Interviewer: The starting design is an 83-residue minibinder with this sequence: MLKRVSPEEFKKLLDENGVEYEFKDGKLNLSYDNPSIKEISFVFFDVDGEPHFALILETSEDSYGVTFKDIEEARKFGEFLLQ

Its target is the lipopolysaccharide export system protein LptA, from Gammaproteobacteria: MAKRYFIAIIWLIAPSVFALPEDRDQPIEIAADNAVISDKQNQAEYTGAVLVTQGTLKLEGELVNLKTNEAGEIETFVSKGQPARFENLRRKTDKEPVRGQAFTIEYSYDTDRVILTGDAEITTEDSEFSGPEITYDLNTGEVTASGSRSKRVNMTMQPKKK

Predicted complex (target, then binder):
């Protein structure tokens, strides 16, 4: 009797859904041709076909600068390229990741924000944004594409049924 | 302070502030050279798993926003701007 109630409670509370683990729970992996590490400046600089991954999150560039705090905890990644590239899976059930590119991509690890600067573009499942600066919030999924004076800001709206 | 306005009011604000806009092939393009405009932003955000969109016009005095509950409403606004 107790074992049957236990099984029934599990069935009602815990659906059998296997989603991807949270990206933050995955190891950070960095591949590059070269690395220069400065303990005094709490920085590491990676150059040559740099790829930073953590779960579904990918950050690419010709150069990636990693900054840490005094405790050695990661604060930021700054990627530069022509373009630098970023992607992550916005929701575990999405078929397509959010993809971005820009000359400079700053990933603020401590706040989970990505800032794309310089010919910035971001593509979501439903739309594409471009402008001089785009901000992407990894926690909420919010994308903000901002223009500046004399520079264009665009949104391309993908039709769902056409 | 961000003031939520109707699509009609937002179009009027764009016109009054000298914003040039083009809507073609589903692409809404905004450009401006008015120094009283601090920023124009397209915002995508998620409400209970559903995508929402906003346009925000920030001037030296106030910020104005129009929101859309889905991409279809945003596209209709682009078409409305052409009228």
């Amino acid at each position: 009797m107790a074992k049957r109630y236990f099984i029934a409670i599990i069935w009602l509370i815990a659906p059998s859904v296997f989603a991807l683990p949270e990206d933050r729970d995955q190891p950070i992996e960095i591949a590059a041709d070269n690395a220069v590490i400065s303990d005094k400046q709490n920085q590491a600089e990676y150059t040559g076909a740099v790829l930073v991954t953590q779960g579904t999150l990918k950050l690419e560039g010709e150069l990636v600068n990693l900054k840490t705090n005094e405790a050695g905890e990661i604060e930021t990644f700054v990627s530069k390229g022509q373009p630098a590239r970023f992607e992550n899976l916005r929701r575990k059930t999405d078929k397509e990741p959010v993809r971005g590119q820009a000359f400079t991509i700053e990933y603020s690890y401590d706040t989970d924000r990505v800032i794309l600067t310089g010919d910035a573009e971001i593509t979501t499942e439903d739309s594409e944004f471009s402008g001089p600066e785009i901000t992407y919030d990894l926690n909420t999924g919010e994308v903000t594409a901002s223009g500046s004076r004399s520079k264009r800001v665009n949104m391309t709206m993908q039709p769902k049924k056409k | 302070m961000l003031k939520r306005v109707s699509p009609e009011e937002f179009k009027k604000l764009l016109d009054e502030n000298g914003v040039e806009y083009e809507f073609k092939d589903g692409k809404l393009n905004l450009s401006y050279d008015n120094p009283s405009i601090k920023e124009i932003s397209f915002v995508f955000f998620d409400v209970d798993g559903e995508p929402h969109f906003a346009l925000i016009l920030e001037t030296s005095e106030d910020s104005y926003g129009v929101t859309f509950k889905d991409i279809e409403e945003a596209r209709k606004f682009g078409e409305f701007l052409l009228q």

How does the binder sit?

Designer: It pairs backbone to backbone with two target strands. Binder strand 3 runs along target V153 to M157, and strand 4 along target V143 to G147. The binder loop between them meets the target loop around R149, while binder F42, F44 and F53 cover a hydrophobic patch around target F129 and M155. All structures and outcomes here are computed, with no experiment behind them.

Interviewer: How does the binder mutant F53V fare?

Designer: It underperforms the starting design, our baseline, in silico. Binder F53, on strand 5, rests against target M155. Valine is hydrophobic too, but probably too short to fill that space. The mutant cannot be placed reliably on the target, so its contacts are unknown.

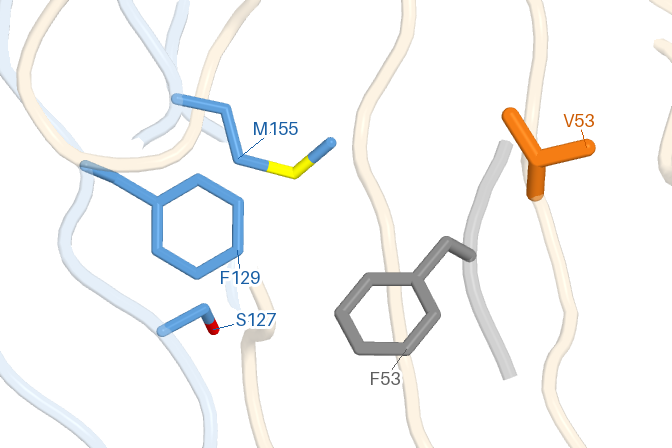
F53V laid onto the earlier pose, with the old side chain gray, the new one orange, and target S127, F129 and M155 blue. The close-ups each come from a single predicted structure, whose polar contacts are dashed; only those that persist from model to model count as bonds in the text.

Interviewer: What about L28V+F44Y?

Designer: The pair is predicted to be damaging. Binder L28, on strand 3, touches target M157, and binder F44, on strand 4, lies against target F129 and V143. One change shortens a side chain and the other adds a hydroxyl. No dependable complex emerges, and either could be responsible.

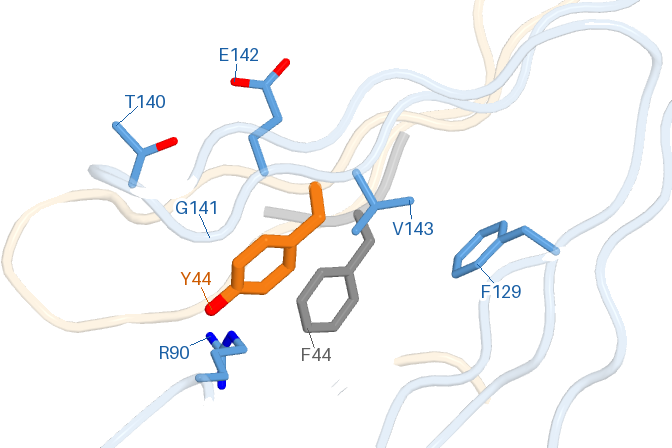
F44Y laid onto the earlier pose, beside target R90, F129 and T140 to V143.

Interviewer: And D33W?

Designer: D33W underperforms in silico. In the binder loop, D33 forms a salt bridge with target R149 and a hydrogen bond with target S150. Tryptophan removes the negative charge that suits the arginine, a plausible cause, although the mutant's position on the target is uncertain.

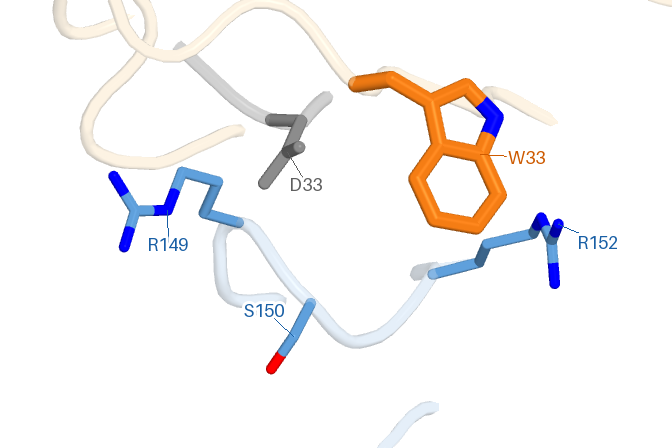
D33W with target R149, S150 and R152.

Interviewer: What does G26I do?

Designer: It is predicted to be tolerated, about level with the baseline, and is not kept. This binder loop position retains its backbone hydrogen bond to target M157, and isoleucine adds packing against target T156, M157 and Q158. Meanwhile binder N29 loses its contact with target R152 and its hydrogen bond to target N154, so gains and losses may cancel.

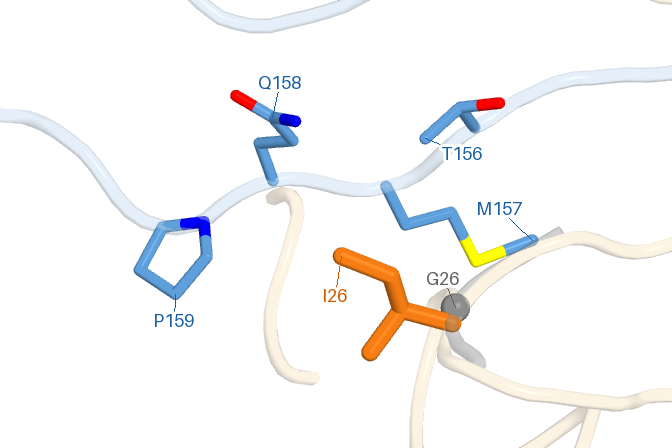
G26I with target T156, M157, Q158 and P159.

Interviewer: How does L28K+Y32N compare?

Designer: This mutant underperforms in silico. Binder L28 lies against target M157, while the ring of binder Y32 lines target S148 and R149. The changes put a charge beside a methionine and strip the ring from the loop. Either might hurt, and there is no trustworthy model of the new contacts.

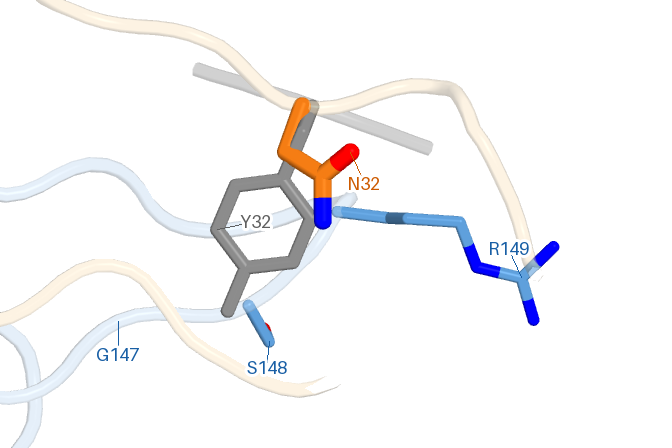
Y32N with target G147, S148 and R149.

Interviewer: What happens with Y32F?

Designer: Y32F outperforms the starting design in silico and becomes the baseline. Removing the hydroxyl gives up a hydrogen bond to the backbone of target G147. The ring now lies against G147 as well as target S148 and R149, and the backbone bond to target S150 survives. This suggests that the ring's fit matters more here than the hydroxyl's bond.

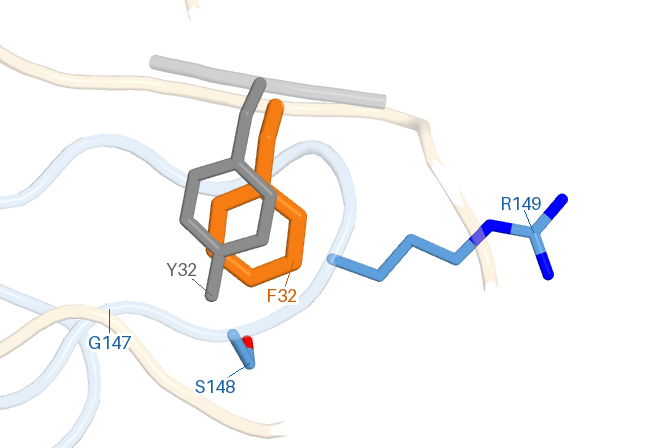
Y32F with target G147, S148 and R149.

Interviewer: And L30F+D46I on top of that?

Designer: Together they are predicted to be strongly advantageous, and both join the baseline. Binder position 30, on strand 3, keeps its backbone bond to target V153. On strand 4, binder position 46 trades a salt bridge with target R90 for a glancing touch on R90 and target T140. Helix 2 gains contacts, with binder E72 meeting target K160 and binder R75 bonding to the backbone of target Q158, though binder N29 loses its bond to target N154. The wider footprint may explain the gain, but neither change can be credited alone.

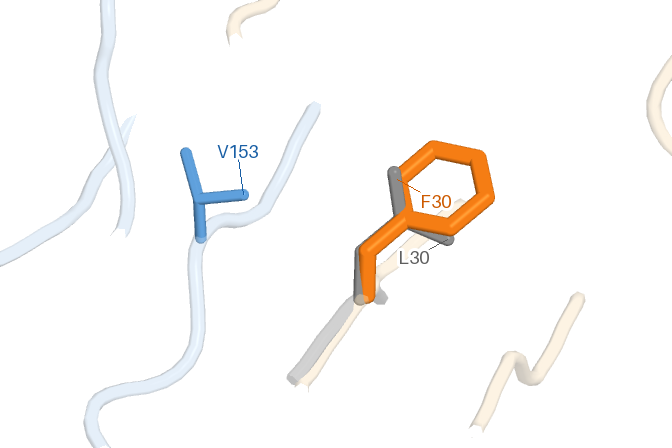
L30F with target V153.

Interviewer: Where does L28W+F32L land?

Designer: It underperforms the new baseline in silico by a wide margin. Binder L28 pairs through its backbone with target M155, and binder F32 lies along target S148 and R149. Tryptophan may crowd the strand pairing, or leucine may cover the loop less well than a flat ring. With no reliable placement, both remain guesses.

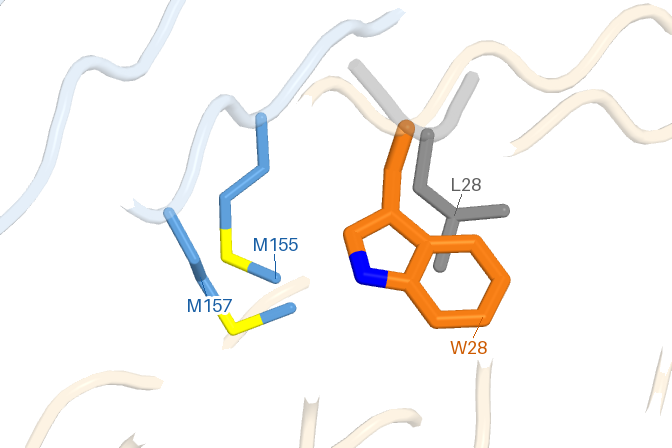
L28W with target M155 and M157.

Interviewer: What about S41D?

Designer: That change is predicted to be severely damaging. Binder S41, on strand 4, hydrogen-bonds to target S146, and the mutant yields no credible complex. Serine is small and can both donate and accept hydrogen bonds. Aspartate is larger, charged and normally only accepts, which may suit these closely paired strands poorly.

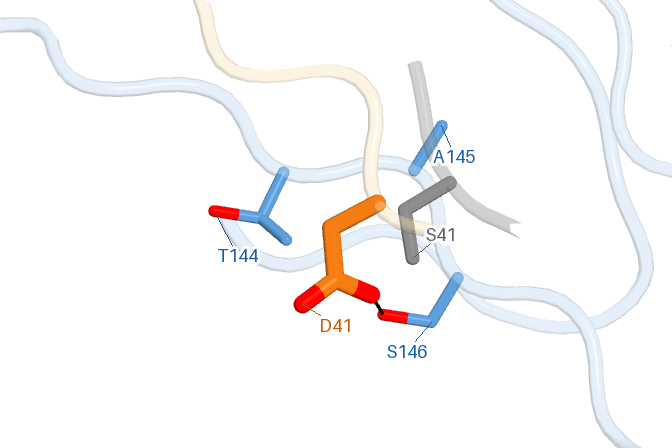
S41D with target T144, A145 and S146.

Interviewer: How does S31P+R75L do?

Designer: In silico, it underperforms badly. Binder S31, on strand 3, touches target R152, and binder R75 reaches from helix 2 to the backbone of target Q158. Proline tends to disrupt strands, and a leucine side chain cannot make arginine's hydrogen bond. The mutant's arrangement is unresolved, and the two effects cannot be separated.

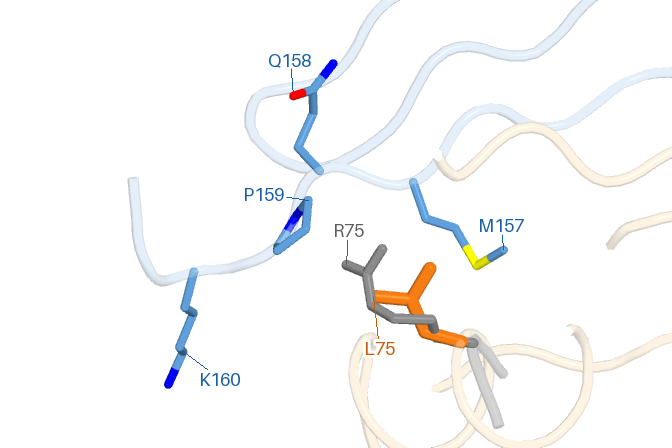
R75L with target M157, Q158, P159 and K160.

Interviewer: And F44K?

Designer: F44K is predicted to be advantageous and is carried forward. Lysine on binder strand 4 keeps the backbone bond to target V143 and still touches target F129, though it gives up the packing against V143. It adds a hydrogen bond to target T124 and a salt bridge with target D126. Its hydrocarbon stem and charged tip seem to suit a site where the hydrophobic patch meets polar residues.

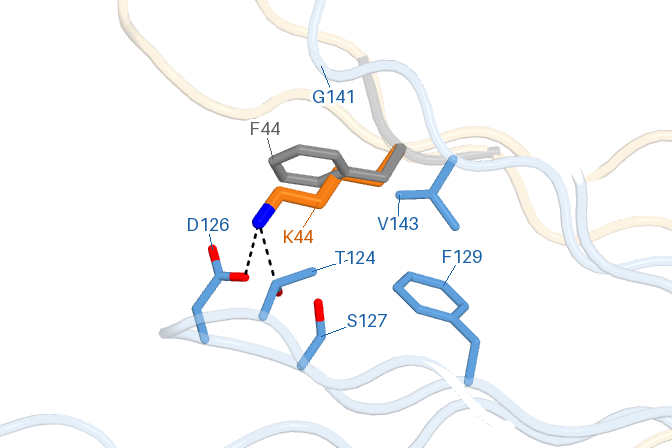
F44K with target T124, D126, F129 and V143.

Interviewer: What does F42Y do?

Designer: It heavily underperforms the updated baseline in silico. Like phenylalanine, tyrosine on binder strand 4 sits among target F129, V153, N154 and M155 and keeps the backbone bond to target A145. Elsewhere, binder N29 and S31 lose touch with target R152, and binder F32 loses its backbone bond to target S150, despite gains at target N154 and M157. A hydroxyl may be costly in this largely nonpolar pocket and may shift the neighbouring segment.

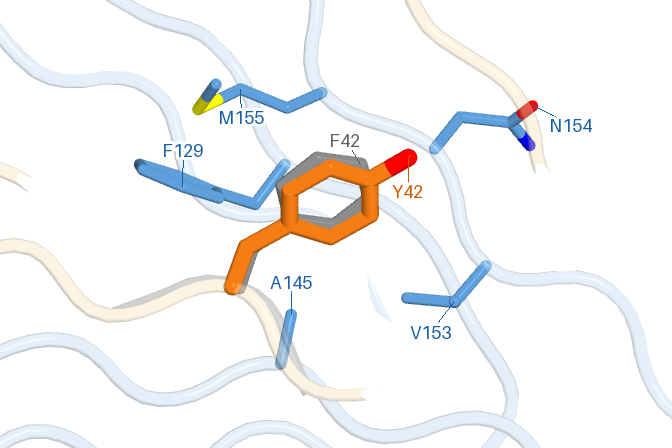
F42Y with target F129, A145, V153, N154 and M155.

Interviewer: What about L28F?

Designer: L28F is predicted to be highly damaging. The ring on binder strand 3 adds packing against target M155 and M157, with the backbone bond intact. However, binder N29 loses contact with target R152, and binder R75 no longer bonds to target Q158. The extra bulk may be accommodated at the expense of the surrounding fit.

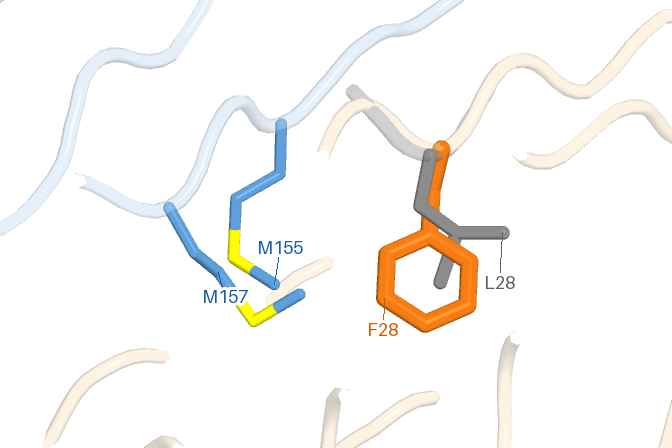
L28F with target M155 and M157.

Interviewer: How does F32Y fare?

Designer: Restoring tyrosine underperforms sharply in silico. The hydrogen bond to the backbone of target G147 returns, but the ring no longer lies along target G147 to R149. It touches target K151 instead, and the backbone bond moves from target S150 to K151. As in the earlier comparison, the plain ring appears to fit this loop better.

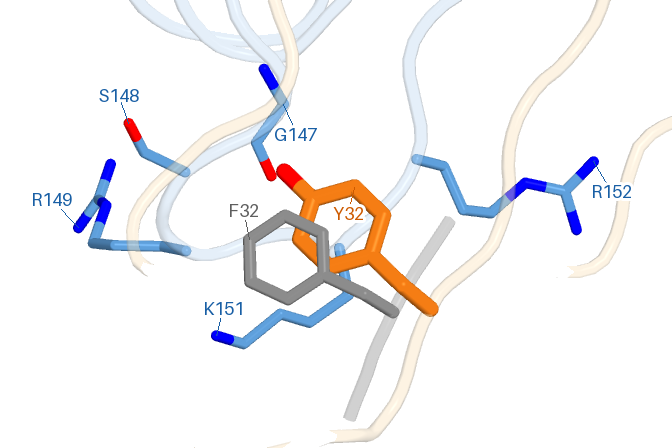
F32Y with target G147, S148, R149, K151 and R152.

Interviewer: And F42W?

Designer: Tryptophan is predicted to be tolerated, with no clear difference, so the baseline keeps F42. It preserves that position's contacts, while binder L28, I40 and F53 gain packing against target M157, V153 and F129 respectively. Those additions bring no evident benefit. Since a larger ring fits, tyrosine's trouble here is more likely its hydroxyl than its size.

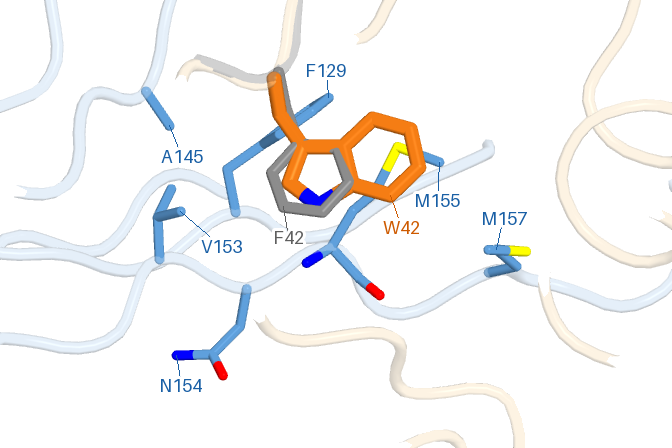
F42W with target F129, A145, V153, N154, M155 and M157.

Interviewer: What happens with F32Q?

Designer: It is predicted to be very damaging. Glutamine holds the backbone bond to target S150 but loses the packing along target G147 to R149. Binder D33 also loses its backbone hydrogen bond to target R149, and binder R75 its bond to target Q158. A flexible polar side chain seems a poor substitute for the ring.

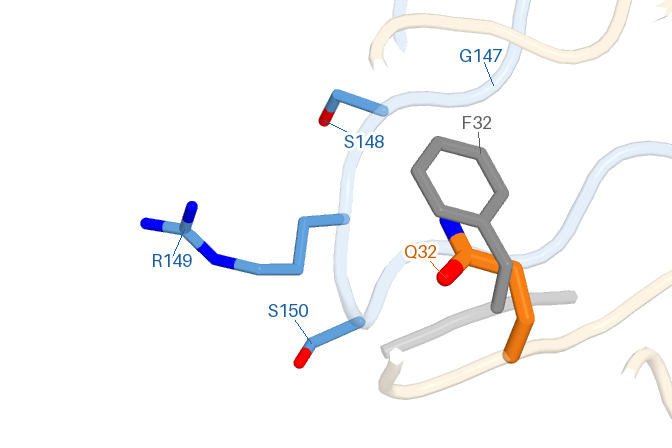
F32Q with target G147, S148, R149 and S150.

Interviewer: How about K27F?

Designer: This mutant underperforms greatly in silico. Binder K27, on strand 3, lies across target N154 and T156, whereas phenylalanine touches only N154. Binder V43 also loses contact with target E142. Flexible lysine may suit this polar face better, though such modest losses do not fully explain so large a drop.

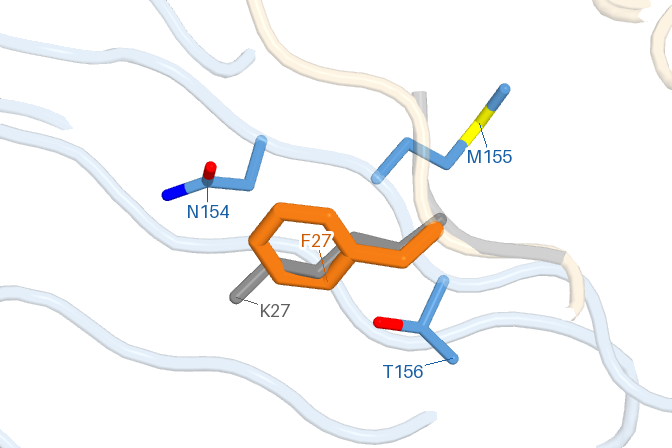
K27F with target N154, M155 and T156.

Interviewer: Which design is best overall?

Designer: The one carrying L30F+Y32F+F44K+D46I, which far outperforms the start in silico and has a confidently predicted interface. Its sequence is: MLKRVSPEEFKKLLDENGVEYEFKDGKLNFSFDNPSIKEISFVKFIVDGEPHFALILETSEDSYGVTFKDIEEARKFGEFLLQ

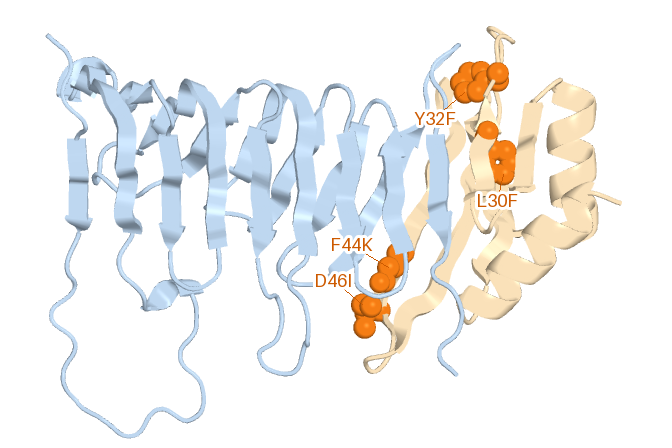
The whole final complex, with the target pale blue, the binder pale orange and the side chains that differ from the start as orange spheres.

Interviewer: What does this target want from a binder?

Designer: The predictions favor backbone pairing through binder strands 3 and 4, around a hydrophobic centre. Binder position 42 suits phenylalanine or tryptophan against target F129, V153 and M155, and position 53 prefers phenylalanine to valine. At the edge of that patch, lysine at binder position 44 reaches target T124 and D126.

Along the target's G147 to S150 loop, they favor phenylalanine at binder position 32 and aspartate at 33, facing target R149. They also support keeping binder K27, the medium-sized L28 and the small, neutral S41. Binder F30 and I46 are supported only as a pair, and the same goes for retaining S31 and R75.

In the binder, the predictions argue against tyrosine at 32 or 42, glutamine at 32, aspartate at 41, and aromatic bulk at 27, 28 or 33. They favor side chains that fit their own site while leaving the neighbouring contacts intact.